Mutating an antibody against a Bacillus thuringiensis phage protein

The target is a phage protein from Bacillus thuringiensis: MQNTKEFTKFELTAEAGTQSYKGILKFQDLKSAMEYAYNRAWNLYGEAASNGQFPTIFDYYEKGMTYEEAIDAFTKSMRENVKYTAVPCE

The starting antibody Fv, numbered sequentially along each chain, is: VH: QVQLQESGPGLVKPSQTLSLSCTVSGGSVSDIRYFWSWIRQYPGKGLEWIGYIHNGILKFYNPSLKSRITISQHTSENQFSLKLNSVTVADTAVYYCARLHPKPGGAAAFDIWGQGTMVTVSS VL: QSVLTQPPSASGSPGQSVTISCTGTSSEIRNIDSLSWYQHHPGKAPKLIISEVTKRPSGVPDRFSGSKSGNTASLTVSGLQAEDEAEYYCSSLDSNYYGVFGGGTKLTVL

Predicted complex (target, then binder):
């Protein structure tokens, strides 16, 4: 029996601050869907931060942080302030 | 040495989208220390900041242009880009890409510039 | 209207000194200590000549110097030479981290 490979629909959500995304897209597997949702959440965080909802990399530099400290702080704030999901659907 | 080079069409028709690329050589567009910037100069006028991008996600746009611009980072080509929608003759300018170098303590300067590319919007 | 104000022109004779001012408001400029100066010859790329108000990048002649007083930064070009004839721009970040350029000063060497 030969199966045609088919992409599955996923309901995707992503949130950061007041920024949100919801959509239905097709992916090969859950891993691909989750990676997409994560990247959307990452982008929403960037938008929220540039609008003043979270510290930007500039804010960390102004506190006297080094490059490594500022990058770590920015990345930590993003991880703590994003939400994302991918759920198979019809 | 890090170098920046603009590329794109020199002539664009009104109402179309202006698309420019900036190629980074001798360094990486993914270097998280730097912001990748677009700046233009109208004929006979001063420099105008268009916007910049950091880490592919942190975007700052000139408010007067924000509704028409998109700046993106293209890591696989080691480039970043500018799209300006719905152009008019008022968008005729020399377009520069530039690297903003922020430092601990909060100082920042555009330390590397491309040579510039003239874009004419002709009706 | 630019939040960084420069005189539109300046001039001096060879060998003299010229000072170009750049004035911001404290409410509009995030940090005057981050102010930079650019030299622009028409047809060429702008060139960073002063950063952090006073610092010269490698390769910039020491006849270019910068200073500040209050909300005004100054670029001084001493020992004027013909090649110093150019447009000069100050730049900083505003309170929202947006880039700001002054209106530019056309320096003429007489």

Every gain, loss or lack of change described here, like every structure, is computed rather than measured.

Problem 1. With H: and L: marking the antibody's heavy and light chains, and target residues left unprefixed, what does H:His54Leu in CDR-H2 do?

Solution. Predicted binding is about the same, so the starting design remains the parent sequence. Histidine and leucine both rest against the target's Ile57, which suggests that either can cover this nonpolar side chain. Nearby, H:Ile57 loses its contact with Phe74.

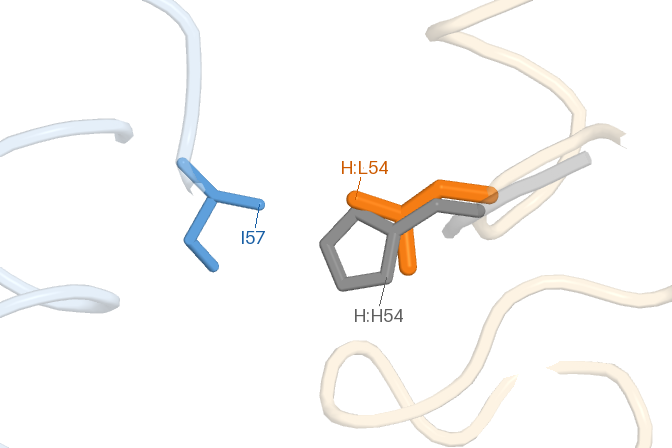
H:His54Leu is shown beside Ile57, with the old side chain gray, the new one orange and the target blue. Here and below, any dashes link polar atoms that lie close in one sampled model; some don't hold up in repeat predictions, and the text doesn't count them.

Problem 2. How does L:Tyr98Arg in CDR-L3 fare?

Solution. It is predicted to bind better and joins the parent sequence. The tyrosine has no consistent partner, whereas arginine just reaches Ser50. A long, flexible hydrogen-bond donor may suit this polar spot, though so faint a contact explains little.

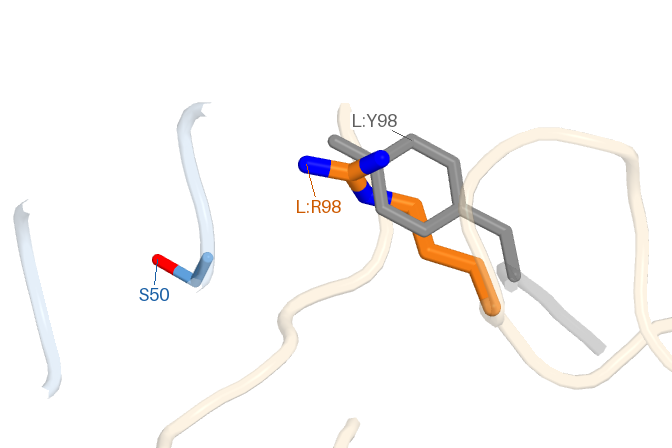
L:Tyr98Arg is shown with Ser50.

Problem 3. What follows from combining H:Arg33Thr in CDR-H1, H:Gly56Arg in CDR-H2 and L:Leu93Asp in CDR-L3?

Solution. The variant is predicted to bind far worse and is dropped. Both heavy-chain positions keep their partners, Tyr67 and, faintly, Asn43. However, L:Asp93 gives up the leucine's packing against Phe58, while H:Pro102 also loses Phe58, H:Pro104 loses Tyr67 and H:Leu58 loses Gly46. A carboxylate beside an aromatic ring is a plausible cost, but this round does not isolate it.

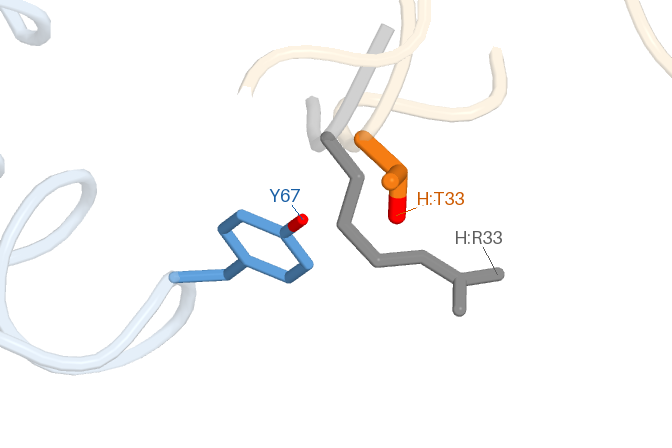
H:Arg33Thr is shown with Tyr67.

Problem 4. What is the effect of H:Leu58Pro in CDR-H2?

Solution. Predicted binding is far worse, and the parent sequence stands. Leucine lies against Gly46, Ala49, Ser50, Thr56 and Phe74; with proline, the antibody cannot be placed reliably. Proline's shorter reach and constrained backbone may fit poorly in this version of the loop.

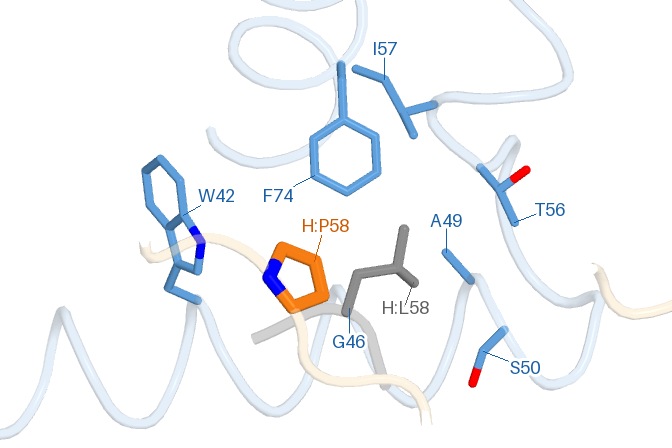
H:Leu58Pro is shown among target residues including Gly46, Ser50, Thr56 and Phe74.

Problem 5. How do H:Ile57Tyr and H:Lys59Asn in CDR-H2 fare with H:Lys103Leu in CDR-H3?

Solution. This combination is predicted to bind far worse and is discarded. In the parent sequence, H:Ile57 nestles among Trp42, Asn43, Phe74 and Met78, the H:Lys59 backbone hydrogen-bonds to Ser50, and H:Lys103 grazes Tyr61 and Tyr67. Tyrosine may crowd the isoleucine's largely nonpolar site, but the variant yields no dependable structure to check.

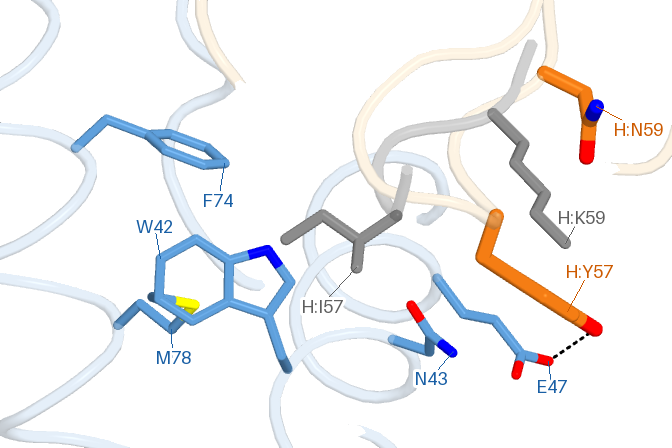
H:Ile57Tyr and H:Lys59Asn are shown with Trp42, Asn43, Glu47, Phe74 and Met78.

Problem 6. What happens with H:Gly56Glu and H:Leu58Pro in CDR-H2, plus L:Ser34Tyr in CDR-L1?

Solution. The antibody is predicted to bind better, and all three mutations are carried forward. Where glycine only brushes Asn43, H:Glu56 leans on Ile71, presumably through its methylene groups. H:Pro58 sits against Trp42, Gly46 and Phe74, and L:Tyr34 reaches Glu62, which serine does not.

Around them, H:Ile57 trades Trp42 for the target's Ile57, which H:His54 releases. The H:Lys59 bond to Ser50 disappears, framework residue H:Lys66 forms a salt bridge with Glu47, and L:Tyr97 gains Thr56. Since proline alone is harmful in round 4, its effect appears to depend on the accompanying mutations, perhaps through a resettling of CDR-H2.

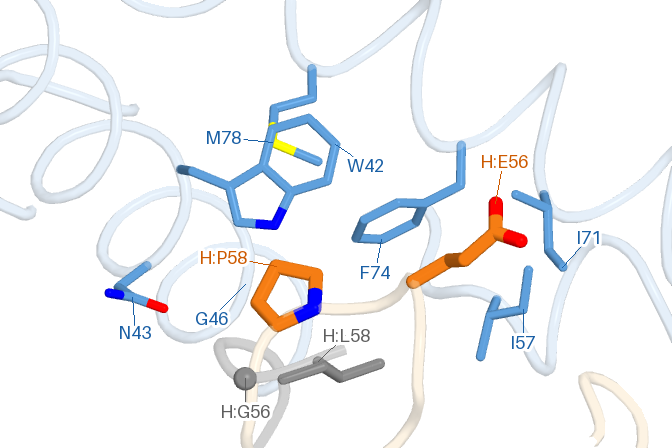
H:Leu58Pro and H:Gly56Glu are shown with surroundings that include Trp42, Gly46, Ile71 and Phe74.

Problem 7. What do H:Pro102Ile and H:Gly106Met in CDR-H3 do alongside L:Asn96Thr in CDR-L3?

Solution. They make predicted binding far worse, so none is kept. Isoleucine preserves the proline's contacts, and methionine adds packing against Phe58, Tyr61 and Glu62. Yet L:Thr96 meets Ser50 more loosely than asparagine does, H:His101 loses its hydrogen bond to Tyr67, H:Phe35 leaves Ile57 and L:Tyr34 leaves Glu62. Added bulk may gain local contact at its neighbors' expense.

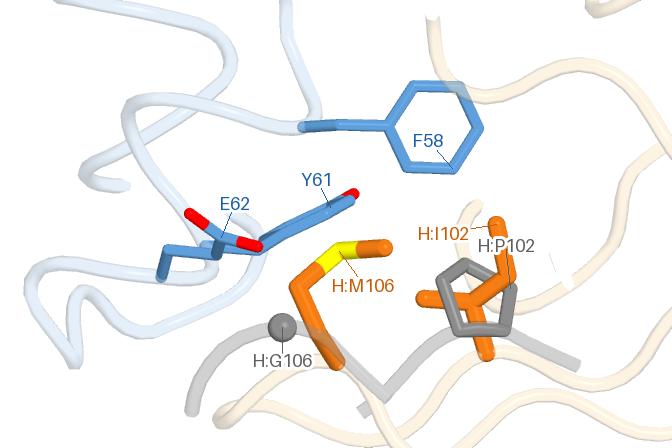
H:Pro102Ile and H:Gly106Met are shown with Phe58, Tyr61 and Glu62.

Problem 8. How does the antibody respond to H:Tyr52Leu in CDR-H2?

Solution. It is predicted to bind far worse, and tyrosine stays. Leucine still touches Phe58, but H:Glu56 parts from Ile71 and the H:His101 bond to Tyr67 breaks. The broad, flat ring may brace the surrounding loops in a way that a branched side chain cannot.

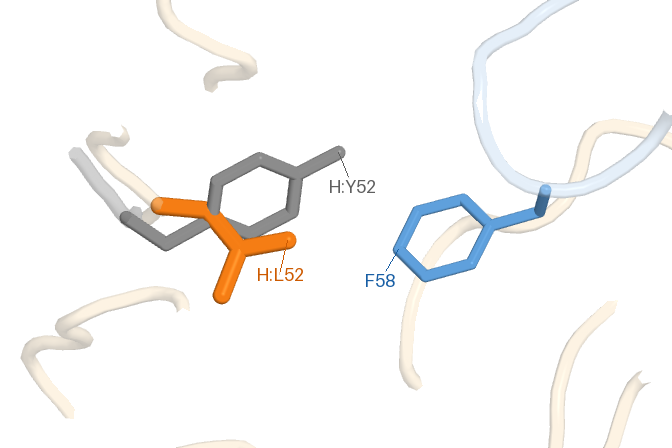
H:Tyr52Leu is shown with Phe58.

Problem 9. What comes of H:Glu56Met and H:Ile57Phe in CDR-H2 with H:Gly105Tyr in CDR-H3?

Solution. Far worse binding is predicted, leaving the parent sequence unchanged. The original CDR-H2 pair covers Ile71, Ile57 and Phe74, while H:Gly105 hydrogen-bonds to Tyr61, backbone to backbone. Tyrosine might obstruct that close approach, but without a trustworthy model of the complex the cause stays open.

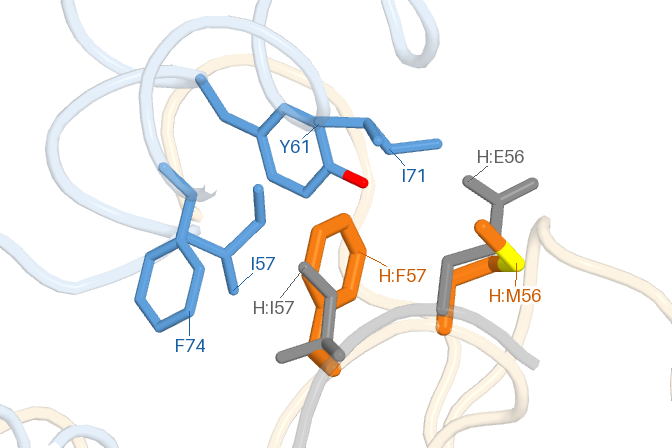
H:Ile57Phe and H:Glu56Met are shown with Ile57, Tyr61, Ile71 and Phe74.

Problem 10. How do H:Ile32Phe, H:Pro58Ile and H:Leu100Phe, one in each heavy-chain CDR, fare together?

Solution. The variant is predicted to bind worse and is set aside. H:Phe32 keeps Tyr67 and Ile71, and H:Phe100 meets Phe58 more fully, but H:Ile58 retains only Phe74. H:Ile57 shifts from Ile57 to Trp42, H:Glu56 loses Ile71, and the H:Pro102 backbone loses its bond to Tyr67. The extra aromatic surface apparently fails to offset these changes.

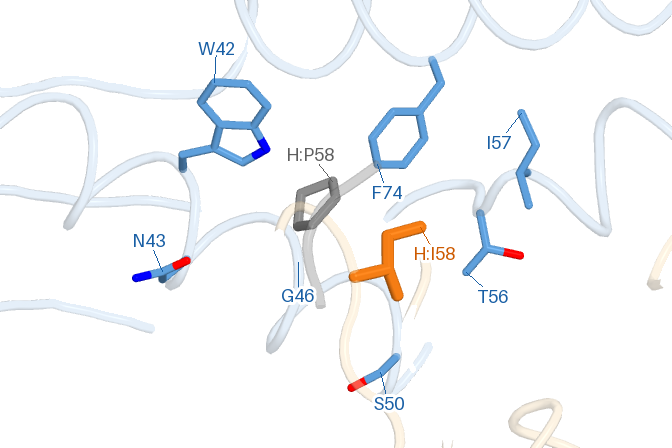
H:Pro58Ile is shown among target residues including Trp42, Gly46 and Phe74.

Problem 11. What does H:Pro102Tyr in CDR-H3 do?

Solution. Predicted binding becomes far worse, so proline is retained. Tyrosine keeps the packing against Phe58 and Tyr61 and the backbone bond to Tyr67. However, H:His101 and H:Pro104 both lose Tyr67, and H:Glu56 loses Ile71; new contacts, such as H:Lys59 with Asn43, seem not to compensate. Together with round 7, this suggests that proline's rigidity holds its neighbors in position.

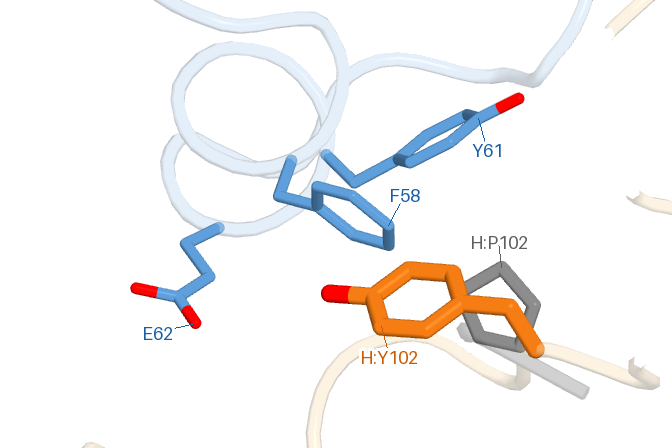
H:Pro102Tyr is shown with Phe58, Tyr61 and Glu62.

Problem 12. What results from H:Arg33Leu in CDR-H1, H:Gly106Ser in CDR-H3 and L:Asn96His in CDR-L3?

Solution. This design is predicted to bind far worse and goes no further. In the parent sequence, H:Arg33 lies against Tyr67, H:Gly106 skims Tyr61 and Glu62, and L:Asn96 meets Ser50. No reliable bound arrangement emerges for the variant, so contacts cannot show which mutation matters.

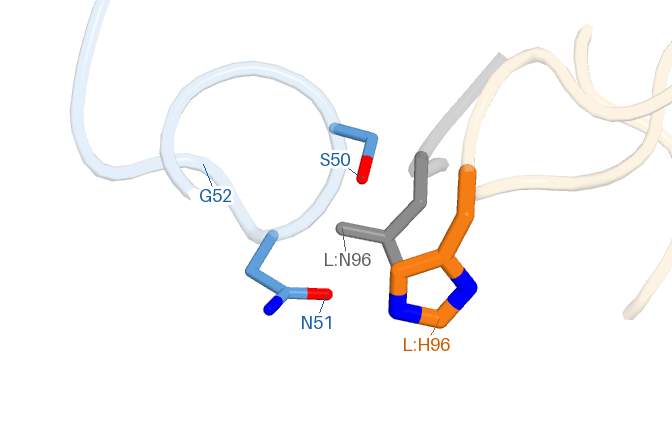
L:Asn96His is shown with Ser50, Asn51 and Gly52.

Problem 13. How does a design with H:Ile57Phe in CDR-H2, H:Gly106Lys in CDR-H3 and L:Tyr97His in CDR-L3 compare?

Solution. It is predicted to bind worse than the parent sequence, which stays. H:Phe57 adds Ile71 to the isoleucine's partners, so a ring can be accommodated here. The shorter L:His97 keeps Phe58 and hydrogen-bonds to Thr56 and Glu62, but loses Asp59. H:Lys106 only grazes Tyr67. Despite new contacts from H:Ile32 and H:Lys103, the backbone bonds from H:Pro102 to Tyr67 and H:Gly105 to Tyr61 vanish, which may contribute to the decline.

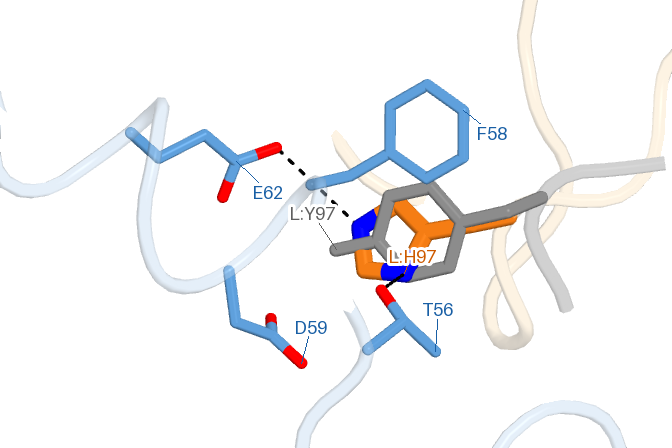
L:Tyr97His is shown with Thr56, Phe58, Asp59 and Glu62.

Problem 14. What is the effect of H:Ile57Arg in CDR-H2?

Solution. The mutant is predicted to bind far worse and is not adopted. Isoleucine rests on the target's Ile57 and Phe74, whereas the mutant's placement is uncertain. Burying a charge against these nonpolar residues probably costs favorable interactions with water and offers little in return.

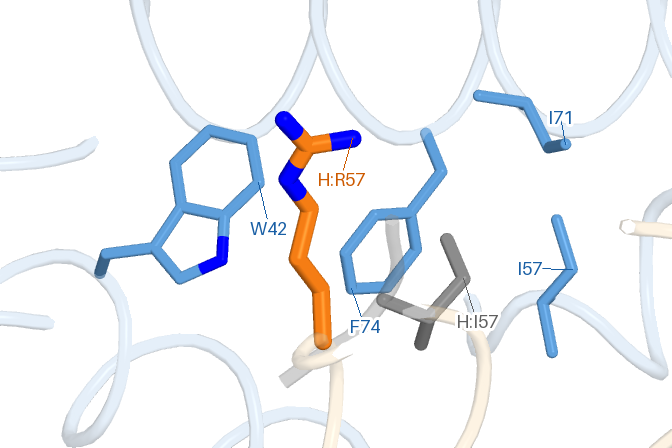
H:Ile57Arg is overlaid on the parent sequence's pose, with Trp42, Ile57, Ile71 and Phe74.

Problem 15. What happens when H:Phe35Tyr, H:Pro58Leu and H:Gly106Leu alter all three heavy-chain CDRs?

Solution. Predicted binding is far worse, and all three are dropped. H:Tyr35 keeps Ile57 and Phe58, but H:Leu58 loses Trp42 and H:Leu106 finds no lasting partner. As in round 10, H:Ile57 moves from Ile57 to Trp42 and H:Glu56 leaves Ile71, hinting that proline supports the current CDR-H2 arrangement. The H:Gly105 bond to Tyr61 also goes.

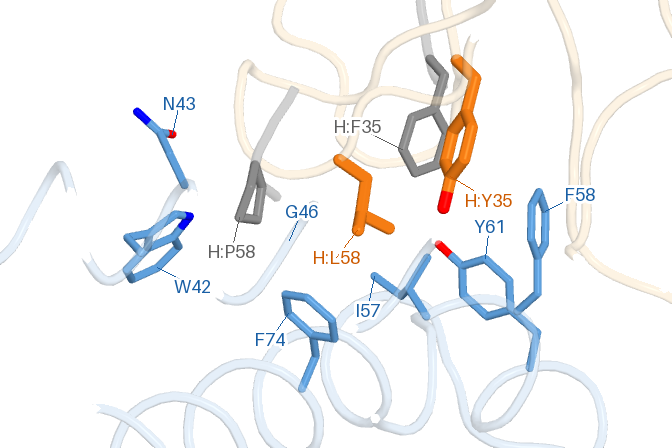
H:Pro58Leu and H:Phe35Tyr are shown with surroundings that include Trp42, Gly46, Ile57, Phe58 and Phe74.

Problem 16. How does L:Val53Ala in CDR-L2 fare?

Solution. The design is predicted to bind better and becomes the parent sequence. Neither residue has a stable target contact, so the effect is presumably indirect. L:Tyr34 gains a hydrogen bond to Glu62, L:Arg98 gains one to the Ser50 backbone, and H:Ile32 reaches Glu68, while L:Arg30 loses a salt bridge with Asp59. The smaller side chain may let nearby loops settle differently.

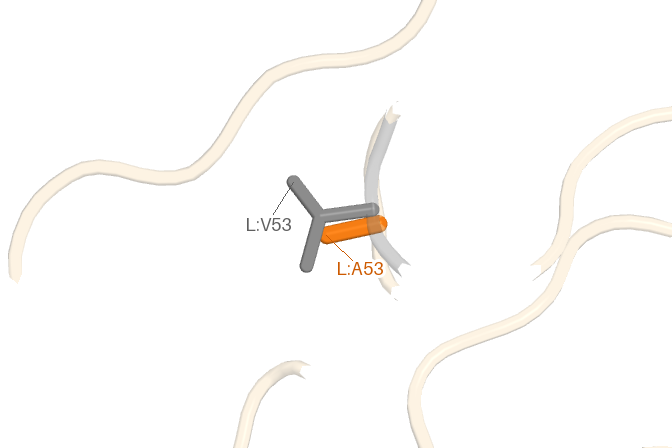
L:Val53Ala is shown, with no target residue near enough to draw.

Problem 17. What does H:Pro104Thr in CDR-H3 do?

Solution. Far worse binding is predicted, so proline stays. Its ring lies against Tyr67, whereas threonine makes only glancing contact with Tyr61, Met65 and Tyr67. Proline pairs well with aromatic faces and stiffens loops, and both properties may matter here.

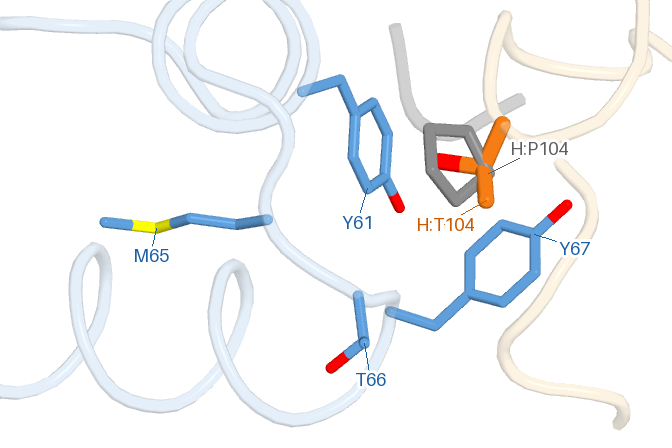
H:Pro104Thr is shown with Tyr61, Met65, Thr66 and Tyr67.

The best design comes from round 16 and carries H:Gly56Glu, H:Leu58Pro, L:Ser34Tyr, L:Val53Ala and L:Tyr98Arg. It is predicted to bind far better than the starting antibody, with moderate confidence in the modelled interface.

Its sequence is: VH: QVQLQESGPGLVKPSQTLSLSCTVSGGSVSDIRYFWSWIRQYPGKGLEWIGYIHNEIPKFYNPSLKSRITISQHTSENQFSLKLNSVTVADTAVYYCARLHPKPGGAAAFDIWGQGTMVTVSS VL: QSVLTQPPSASGSPGQSVTISCTGTSSEIRNIDYLSWYQHHPGKAPKLIISEATKRPSGVPDRFSGSKSGNTASLTVSGLQAEDEAEYYCSSLDSNYRGVFGGGTKLTVL

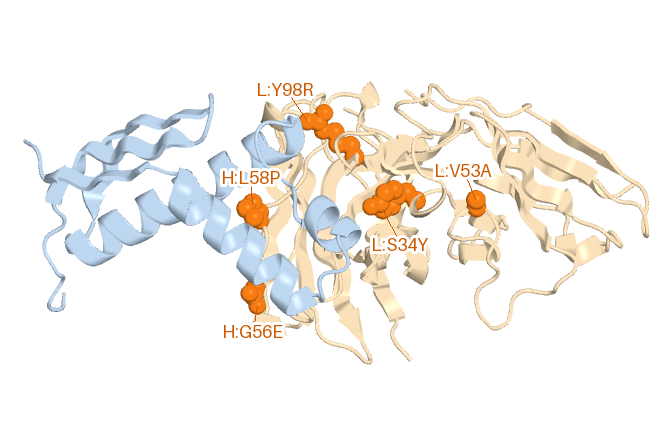
The final complex is shown with the target pale blue, the antibody pale orange and the mutated side chains as orange spheres.

The predictions favor a binder that covers this target's aromatic and nonpolar surface closely. Phe58 is surrounded by H:Phe35, H:Phe60, H:Leu100, H:Pro102, L:Leu93 and L:Tyr97, and nearby H:Tyr52 is preferred over leucine. Around Tyr61 and Tyr67, they favor the compact rings of H:Pro102 and H:Pro104, with backbone hydrogen bonds from H:Pro102 and H:Gly105. The patch around Phe74 suits nonpolar H:Ile57 and H:Pro58, although that proline is favored only in the company of H:Glu56 and L:Tyr34.

At the polar margins, the favored design supplies hydrogen-bond donors and positive charges: L:Tyr97 for Asp59 and Glu62, L:Tyr34 and L:Arg30 for Glu62, L:Arg98 for Ser50 and Asn51, and H:Lys66 for Glu47. The predictions argue against arginine in place of H:Ile57 and against replacing the CDR-H3 prolines. Putting a charge at L:Leu93 or enlarging H:Gly105 or H:Gly106 also looks unfavorable, though those mutations appear only in combinations.